# Designing a minibinder against an actinomycete VOC family protein

The target is a VOC (vicinal oxygen chelate) family protein from Actinomycetes, possibly one domain of a longer chain. The site is an exposed β-strand edge with its neighboring strands and loops, and the binder is a 66-residue miniprotein. All structures and changes in binding here are computed, not measured.

Target sequence: MIGCLYTVVIDCPVPGELAGFYEKLLSLSRQEDAGDFIVLQNAAGTPVVAFQRVENFRAPRWTDSARPPQMHIDVMVADLNVAEEQVLALGATLLDGSDKPIGYRVYEDPVGHPFCLITPEEA

Starting binder: GAWSVKVEVGGKTFEFDADKNTLKIDDKKFKLPPFPGSHLMFIDNNAYLVIADAESKRFLVSDLSQ

Here is the predicted structure of the unmutated complex.
């Protein structure tokens, strides 16, 4: 084994603000907070996602077929309607508003990163 | 589906069905968002990095919660 996965890093203009959004969305807490680099951990103390300050940040474009996003965040929720109301209140923007009660819906976080809320299909 | 694959990661079974574009994790089945590249998935307080690409027949799962 050459190395171990530590975390996944998301570029953003203000790590403290964006990390705050995901702390609430994912029930995570800060393991590290260096100002320009913040690591969020789960309840077991394991790092899962981090936020890095980038100068001249430009939000990814969901609809840019020439340079599509390389990675995408999916968040399991119990109910798409309830969770949508909550993420919009936290500052997300709805991009693709399927009216179906199961499946997925596409949003942007407060700085423009796309993410999905997902629910399992009935077993 | 015509092509499906199963892996075990962190004591859970992950099964990708390429024809339906679905991911099953133990008893939960999700329709994957049509997003090229990697999925960073947060499910039941667990985090997974998932590559599921029917065209290249690649299915990789890394458990970030361990």

Initially, binder residues 38–42 run alongside target residues 70–76, joined by backbone hydrogen bonds. The preceding binder loop, residues 28–35, lies across a surface that includes target Y104, I118 and P120. Each candidate is made from and compared with the template, meaning the best design so far.

## 1. F30Y, F35W, H39E and F42L

In the binder loop, F30 rests on target M76, I118, T119 and P120, and F35 on target W62, P69 and H72. On the binder's pairing strand, H39 hydrogen-bonds to target D74, while F42 sits against target L26, V48 and I73.

The predicted effect of these mutations on binding is strongly negative, and the template stays. No reliable bound structure emerges. Glutamate beside an aspartate could be repulsive, but four simultaneous changes leave the cause open.

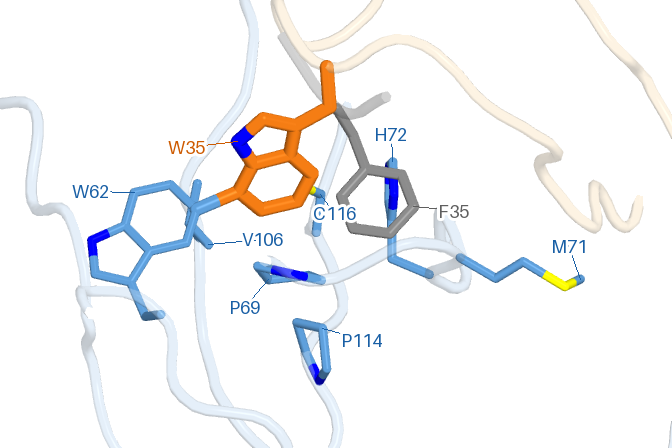
F35W near target W62, P69 and H72, with the old side chain in gray, the new one in orange and target residues in blue. These views use one predicted model apiece and draw its polar contacts as dashes; the discussion ignores those that don't recur across predictions.

## 2. F30W

This mutation alone enlarges the binder ring that lies on target M76 and I118–P120.

Predicted engagement of the target wanes sharply, and the model cannot place the binder with confidence. Tryptophan is also aromatic, so the likely problem is that its larger double ring does not fit. The template is unchanged.

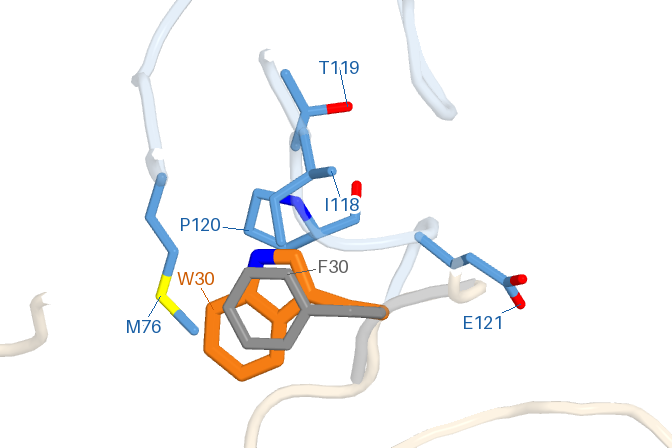
F30W beside target M76 and I118–E121.

## 3. A47R

Binder A47, on the strand after the pairing strand, touches target V48.

Following A47R, the target is expected to be bound about as well as by the template, which is retained. The arginine finds no stable partner. Elsewhere, binder K28 loses target M76 and P120, while binder I25 picks up M76, among other shifts. The alanine's small contact seems dispensable.

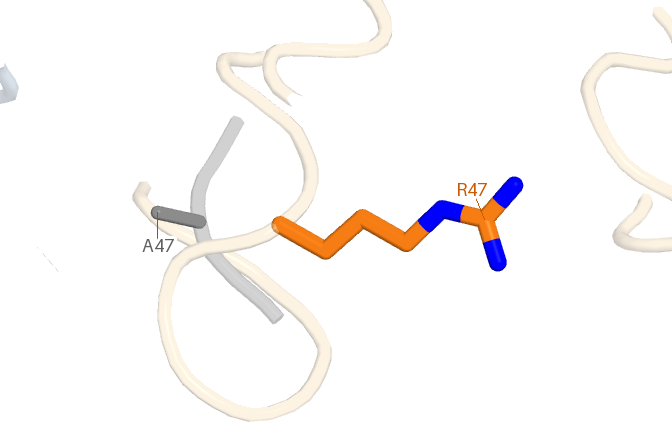
A47R, with the old binder overlaid on the new pose and no target residue close enough to draw.

## 4. K31R, F35L, P36A and F42L

Binder K31 only grazes target Y104 and E121, and binder P36 brushes target P68–Q70. The other two mutations replace the rings lying against target W62, P69 and H72 (F35) and target L26, V48 and I73 (F42).

Modelled binding is far down against the template, with no trustworthy pose, so nothing is carried forward. This set shares F42L with candidate 1, which makes that mutation a suspect without isolating it.

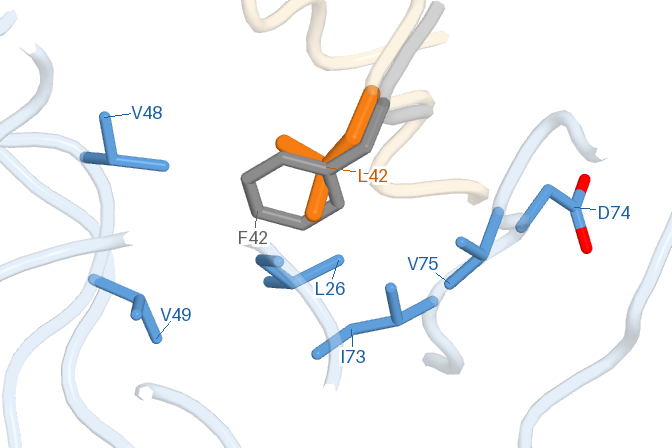
F42L, one of this candidate's mutations, near target L26, V48 and I73.

## 5. F42L

Here F42L is made alone. Besides its side-chain contacts with target L26, V48 and I73, binder F42 forms backbone hydrogen bonds with target D74 and M76.

The computed effect is strongly negative, again without a dependable pose, and the template stays. Leucine is hydrophobic but probably cannot fill the space the flat ring occupies. This mutation could account for candidates 1 and 4 by itself, so they say little about their other changes.

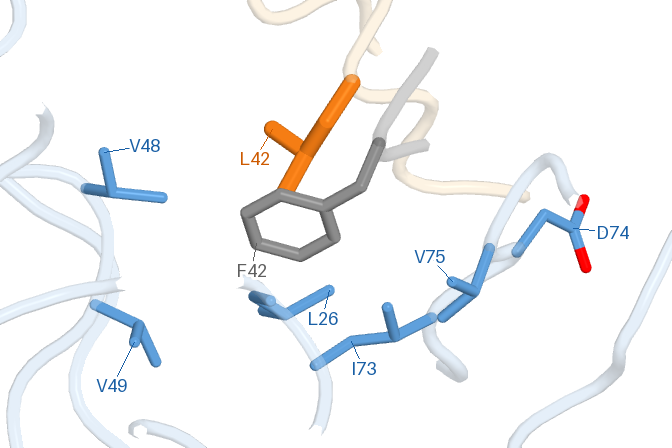
F42L on its own, among target L26, V48, V49 and I73.

## 6. F42V

Valine, a β-branched residue common in strands, replaces the same binder ring against target L26, V48 and I73.

Engagement is predicted to fall steeply, and no convincing complex forms. Suiting a strand is evidently not enough. With both smaller aliphatic residues faring badly, the pocket appears to need phenylalanine's bulk or shape, and the template keeps F42.

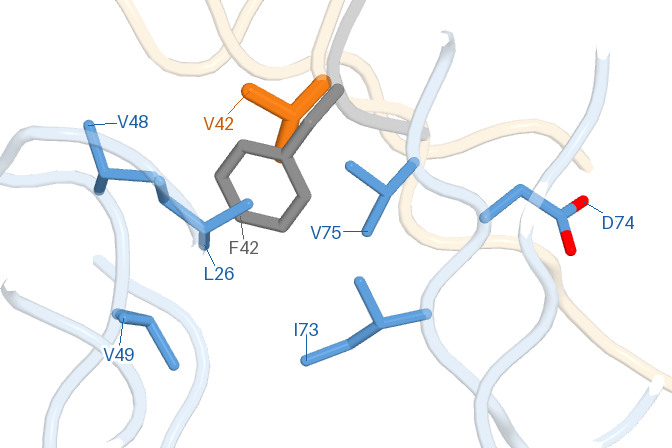
F42V facing target L26, V48, V49 and I73.

## 7. F30V, P33I, L40F and S65N

Binder F30 covers target M76 and I118–P120, and P33 contacts target D74, Y104, C116 and I118. Binder L40 points from the pairing strand toward target V8 and I73. Near the binder's C-terminus, S65 skims target N42 and T46.

Following these mutations, the target should be bound better, according to the prediction, and this becomes the template. V30 keeps only target M76 and P120, while I33 lies on target W62, H72, Y104 and C116. F40 adds target V49 and M71, and N65 remains a glancing contact. Binder L32 and M41 now both reach target I118, and binder F42 gains target V75. The hydrophobic repacking may explain the gain, but no single mutation can take the credit.

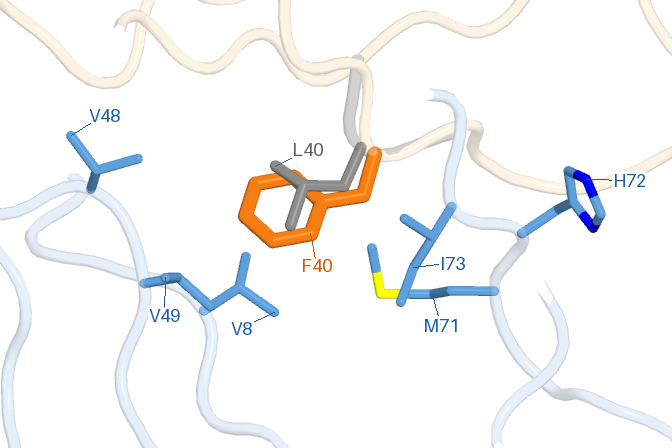
L40F near target V8, V49, M71 and I73.

## 8. S38P

Binder S38 sits in the loop just before the pairing strand and makes a backbone hydrogen bond with target H72.

Predicted binding goes up, and P38 joins the template. The hydrogen bond survives, since proline can still accept one through its carbonyl. The contacts do not explain the improvement. Proline may stiffen the entry to the strand, reducing the cost of ordering it on binding.

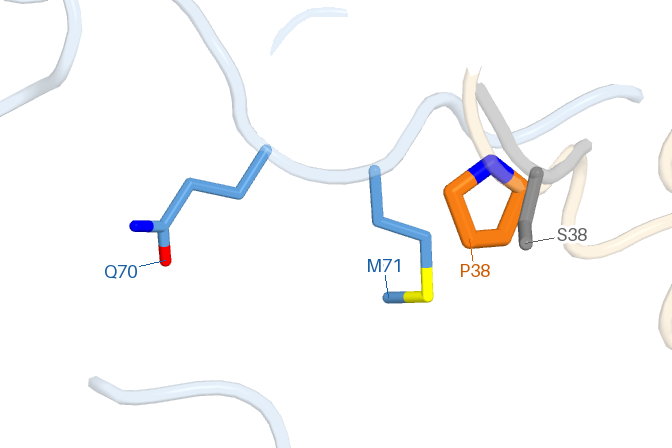
S38P next to target Q70 and M71.

## 9. H39S

Binder H39, on the pairing strand, hydrogen-bonds to target D74. Serine offers a much smaller polar group.

The effect on predicted binding is strongly negative, so H39 stays. Serine still hydrogen-bonds to D74, and the contacts alone therefore do not explain the drop. Histidine may provide better geometry, more buried surface or some positive charge beside the aspartate.

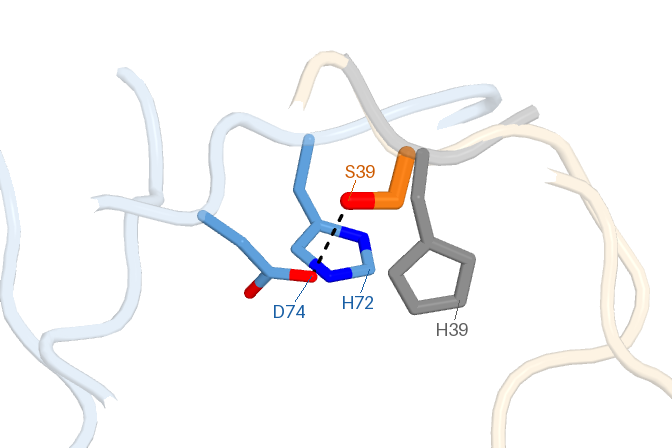
H39S beside target H72 and D74.

## 10. F40H

Binder F40 lies among target V8, V49, M71 and I73, with its backbone paired to target H72 and D74.

Computed engagement weakens greatly, leaving no credible pose, and the template stands. Histidine keeps a ring but brings polar nitrogens into a hydrophobic patch, where they probably lose water without finding partners.

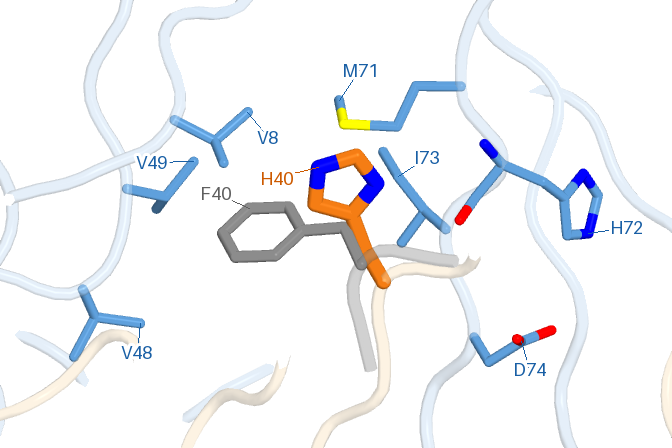
F40H overlaid on the template's pose, near target V8, V49, M71 and I73.

## 11. F35S

In the current template, the binder's F35 ring lies along target P69, Q70, M71 and H72.

After F35S, the target is predicted to be bound less well than by the template, so F35 remains. Serine touches and hydrogen-bonds to target H72, and binder H39 also comes to rest on H72, but position 35 loses target P69–M71. One new hydrogen bond apparently does not repay the loss of a broad nonpolar contact.

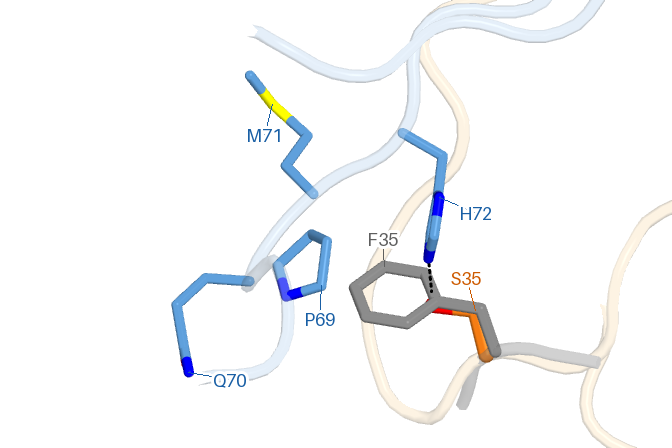
F35S along target P69–H72.

## 12. F40L

This mutation restores the starting residue at binder position 40, where phenylalanine contacts target V8, V49, M71 and I73.

Modelled binding is up, and this is the new template. Leucine keeps target V8 and I73 and both backbone partners, but gives up target V49 and M71. Touching more residues is not necessarily better, and the ring may have been somewhat crowded. Taken with F40H, this suggests a preference for a medium-sized hydrophobe. Candidate 7 probably improved despite L40F.

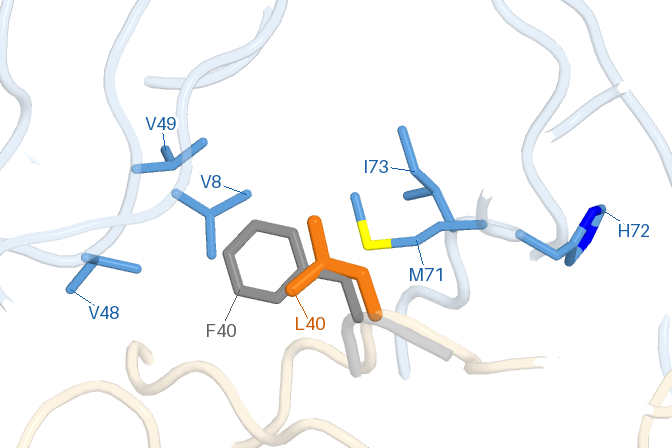
F40L near target V8, V49, M71 and I73.

## 13. V30F

Another reversion puts phenylalanine back at binder position 30, where valine touches target M76 and P120.

The predicted effect is neutral, and the template keeps V30. The ring regains target I118 and T119, while binder L32 and M41 lose I118, alongside a few other shifts. This looks like an even trade between ways of covering the same surface. Valine and phenylalanine both serve, although tryptophan did not in the starting design.

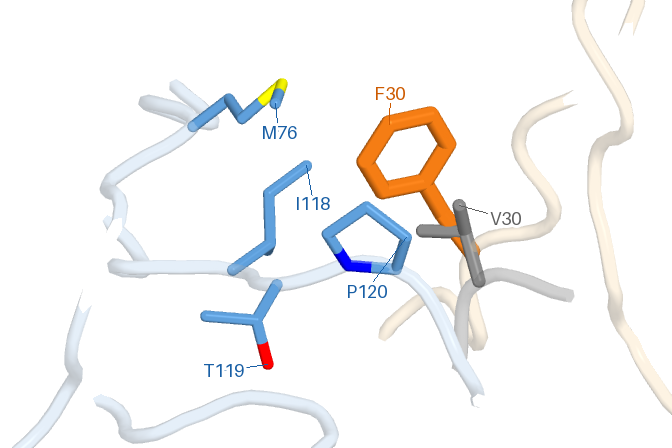
V30F against target M76 and I118–P120.

## 14. V5A

Binder V5 is on the first strand and has no lasting contact with the target.

Predicted engagement persists essentially unchanged, and the template is kept. Alanine makes no steady contact either, as fits a position away from the interface. This does not establish whether the binder's own stability is affected.

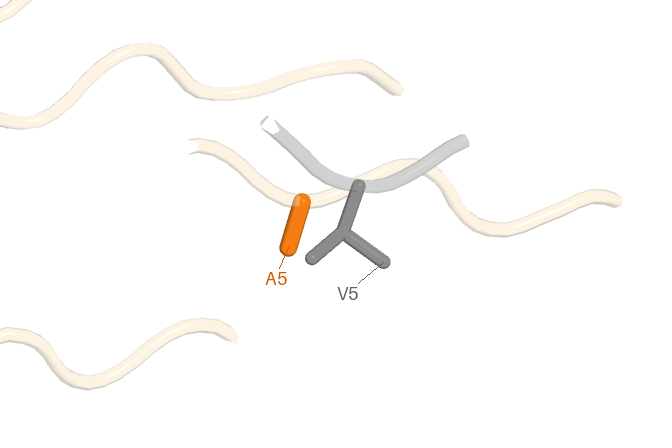
V5A, with no target residue near enough to be shown.

## 15. L32S

Binder L32, in the loop, rests on target I118.

Following L32S, binding is expected to be far weaker than with the template, so L32 stays. Serine only brushes target Y104, and neighboring binder I33 loses target H72, Y104 and C116. Binder K31 gains a salt bridge with target D74 and binder P34 reaches target W62, but these do not compensate. The leucine seems to hold the loop in position as well as making its own contact.

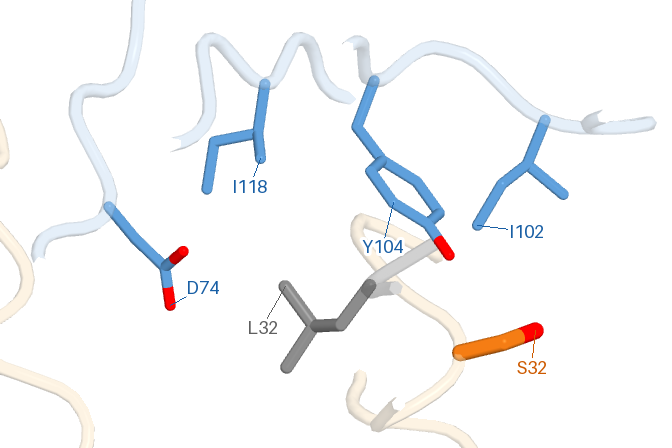
L32S near target D74, Y104 and I118.

## 16. I33A

This mutation shortens the binder side chain that lies on target H72, Y104 and C116.

Computed binding is flat against the template, which keeps I33. Alanine retains target Y104 and touches target W62, while losing H72 and C116. The isoleucine's bulk appears to add little, so the damage from L32S probably goes beyond the loss of I33's side-chain contacts.

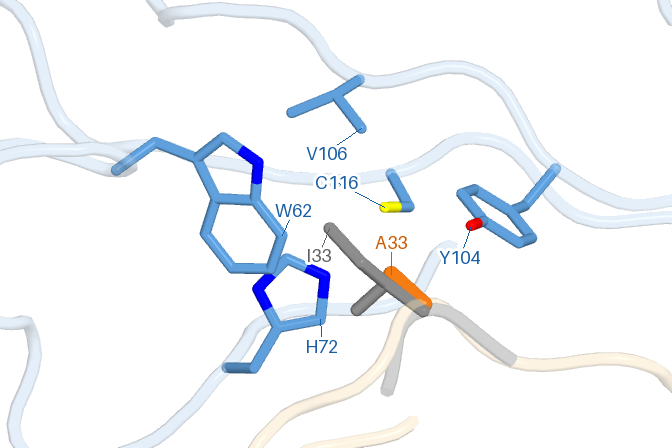
I33A among target W62, H72, Y104 and C116.

## 17. N65V

In this template, binder N65 hydrogen-bonds to the backbone of target P47 and leans on target V48.

The effect on predicted binding is neutral, and N65 is retained. Valine contacts target T46 instead, and binder P38 loses its contact with target M71. A hydrogen bond at this peripheral position may be worth little because water competes for it.

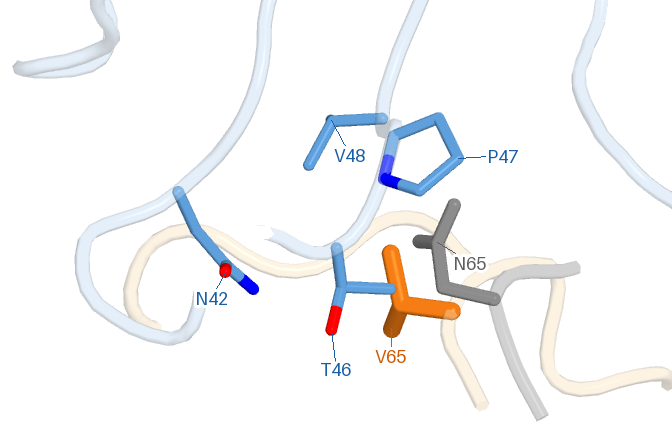
N65V near target N42, T46, P47 and V48.

## What this target wants from a binder

The best design is candidate 12, which carries F30V, P33I, S38P and S65N. It is predicted to bind far better than the starting design, with a confidently modelled interface.

Best binder: GAWSVKVEVGGKTFEFDADKNTLKIDDKKVKLIPFPGPHLMFIDNNAYLVIADAESKRFLVSDLNQ

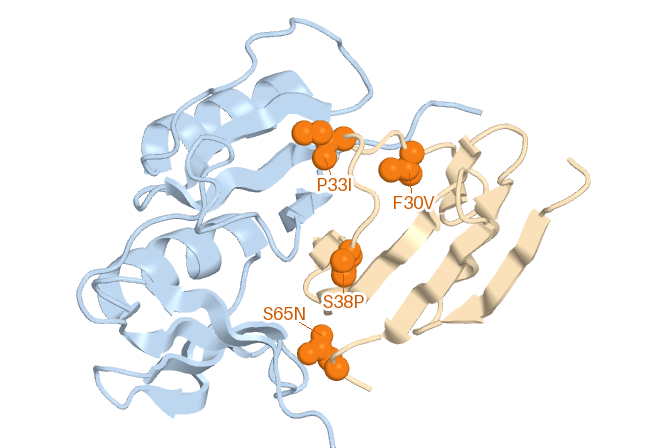
The whole complex, with the target in pale blue, the binder in pale orange and side chains that differ from the start as orange spheres.

The predictions favor a binder strand whose backbone pairs with target H72, D74 and M76. Along it, they favor proline at the entry (38), histidine facing target D74 (39), leucine against target V8 and I73 (40), and phenylalanine in the pocket of target L26, V48, V49, I73 and V75 (42).

In the binder loop, they favor leucine at 32 on target I118 and phenylalanine at 35 beside target M71 and H72. Position 30 accepts valine or phenylalanine over target M76 and P120. Binder positions 5, 33, 47 and 65 each tolerate the alternative tried alone.

The changes to avoid, by these predictions, are smaller aliphatic residues at 42, histidine at 40, tryptophan at 30, and serine at 32, 35 or 39. Well-fitting hydrophobic side chains around the paired strand appear to matter more than extra contacts or an added hydrogen bond.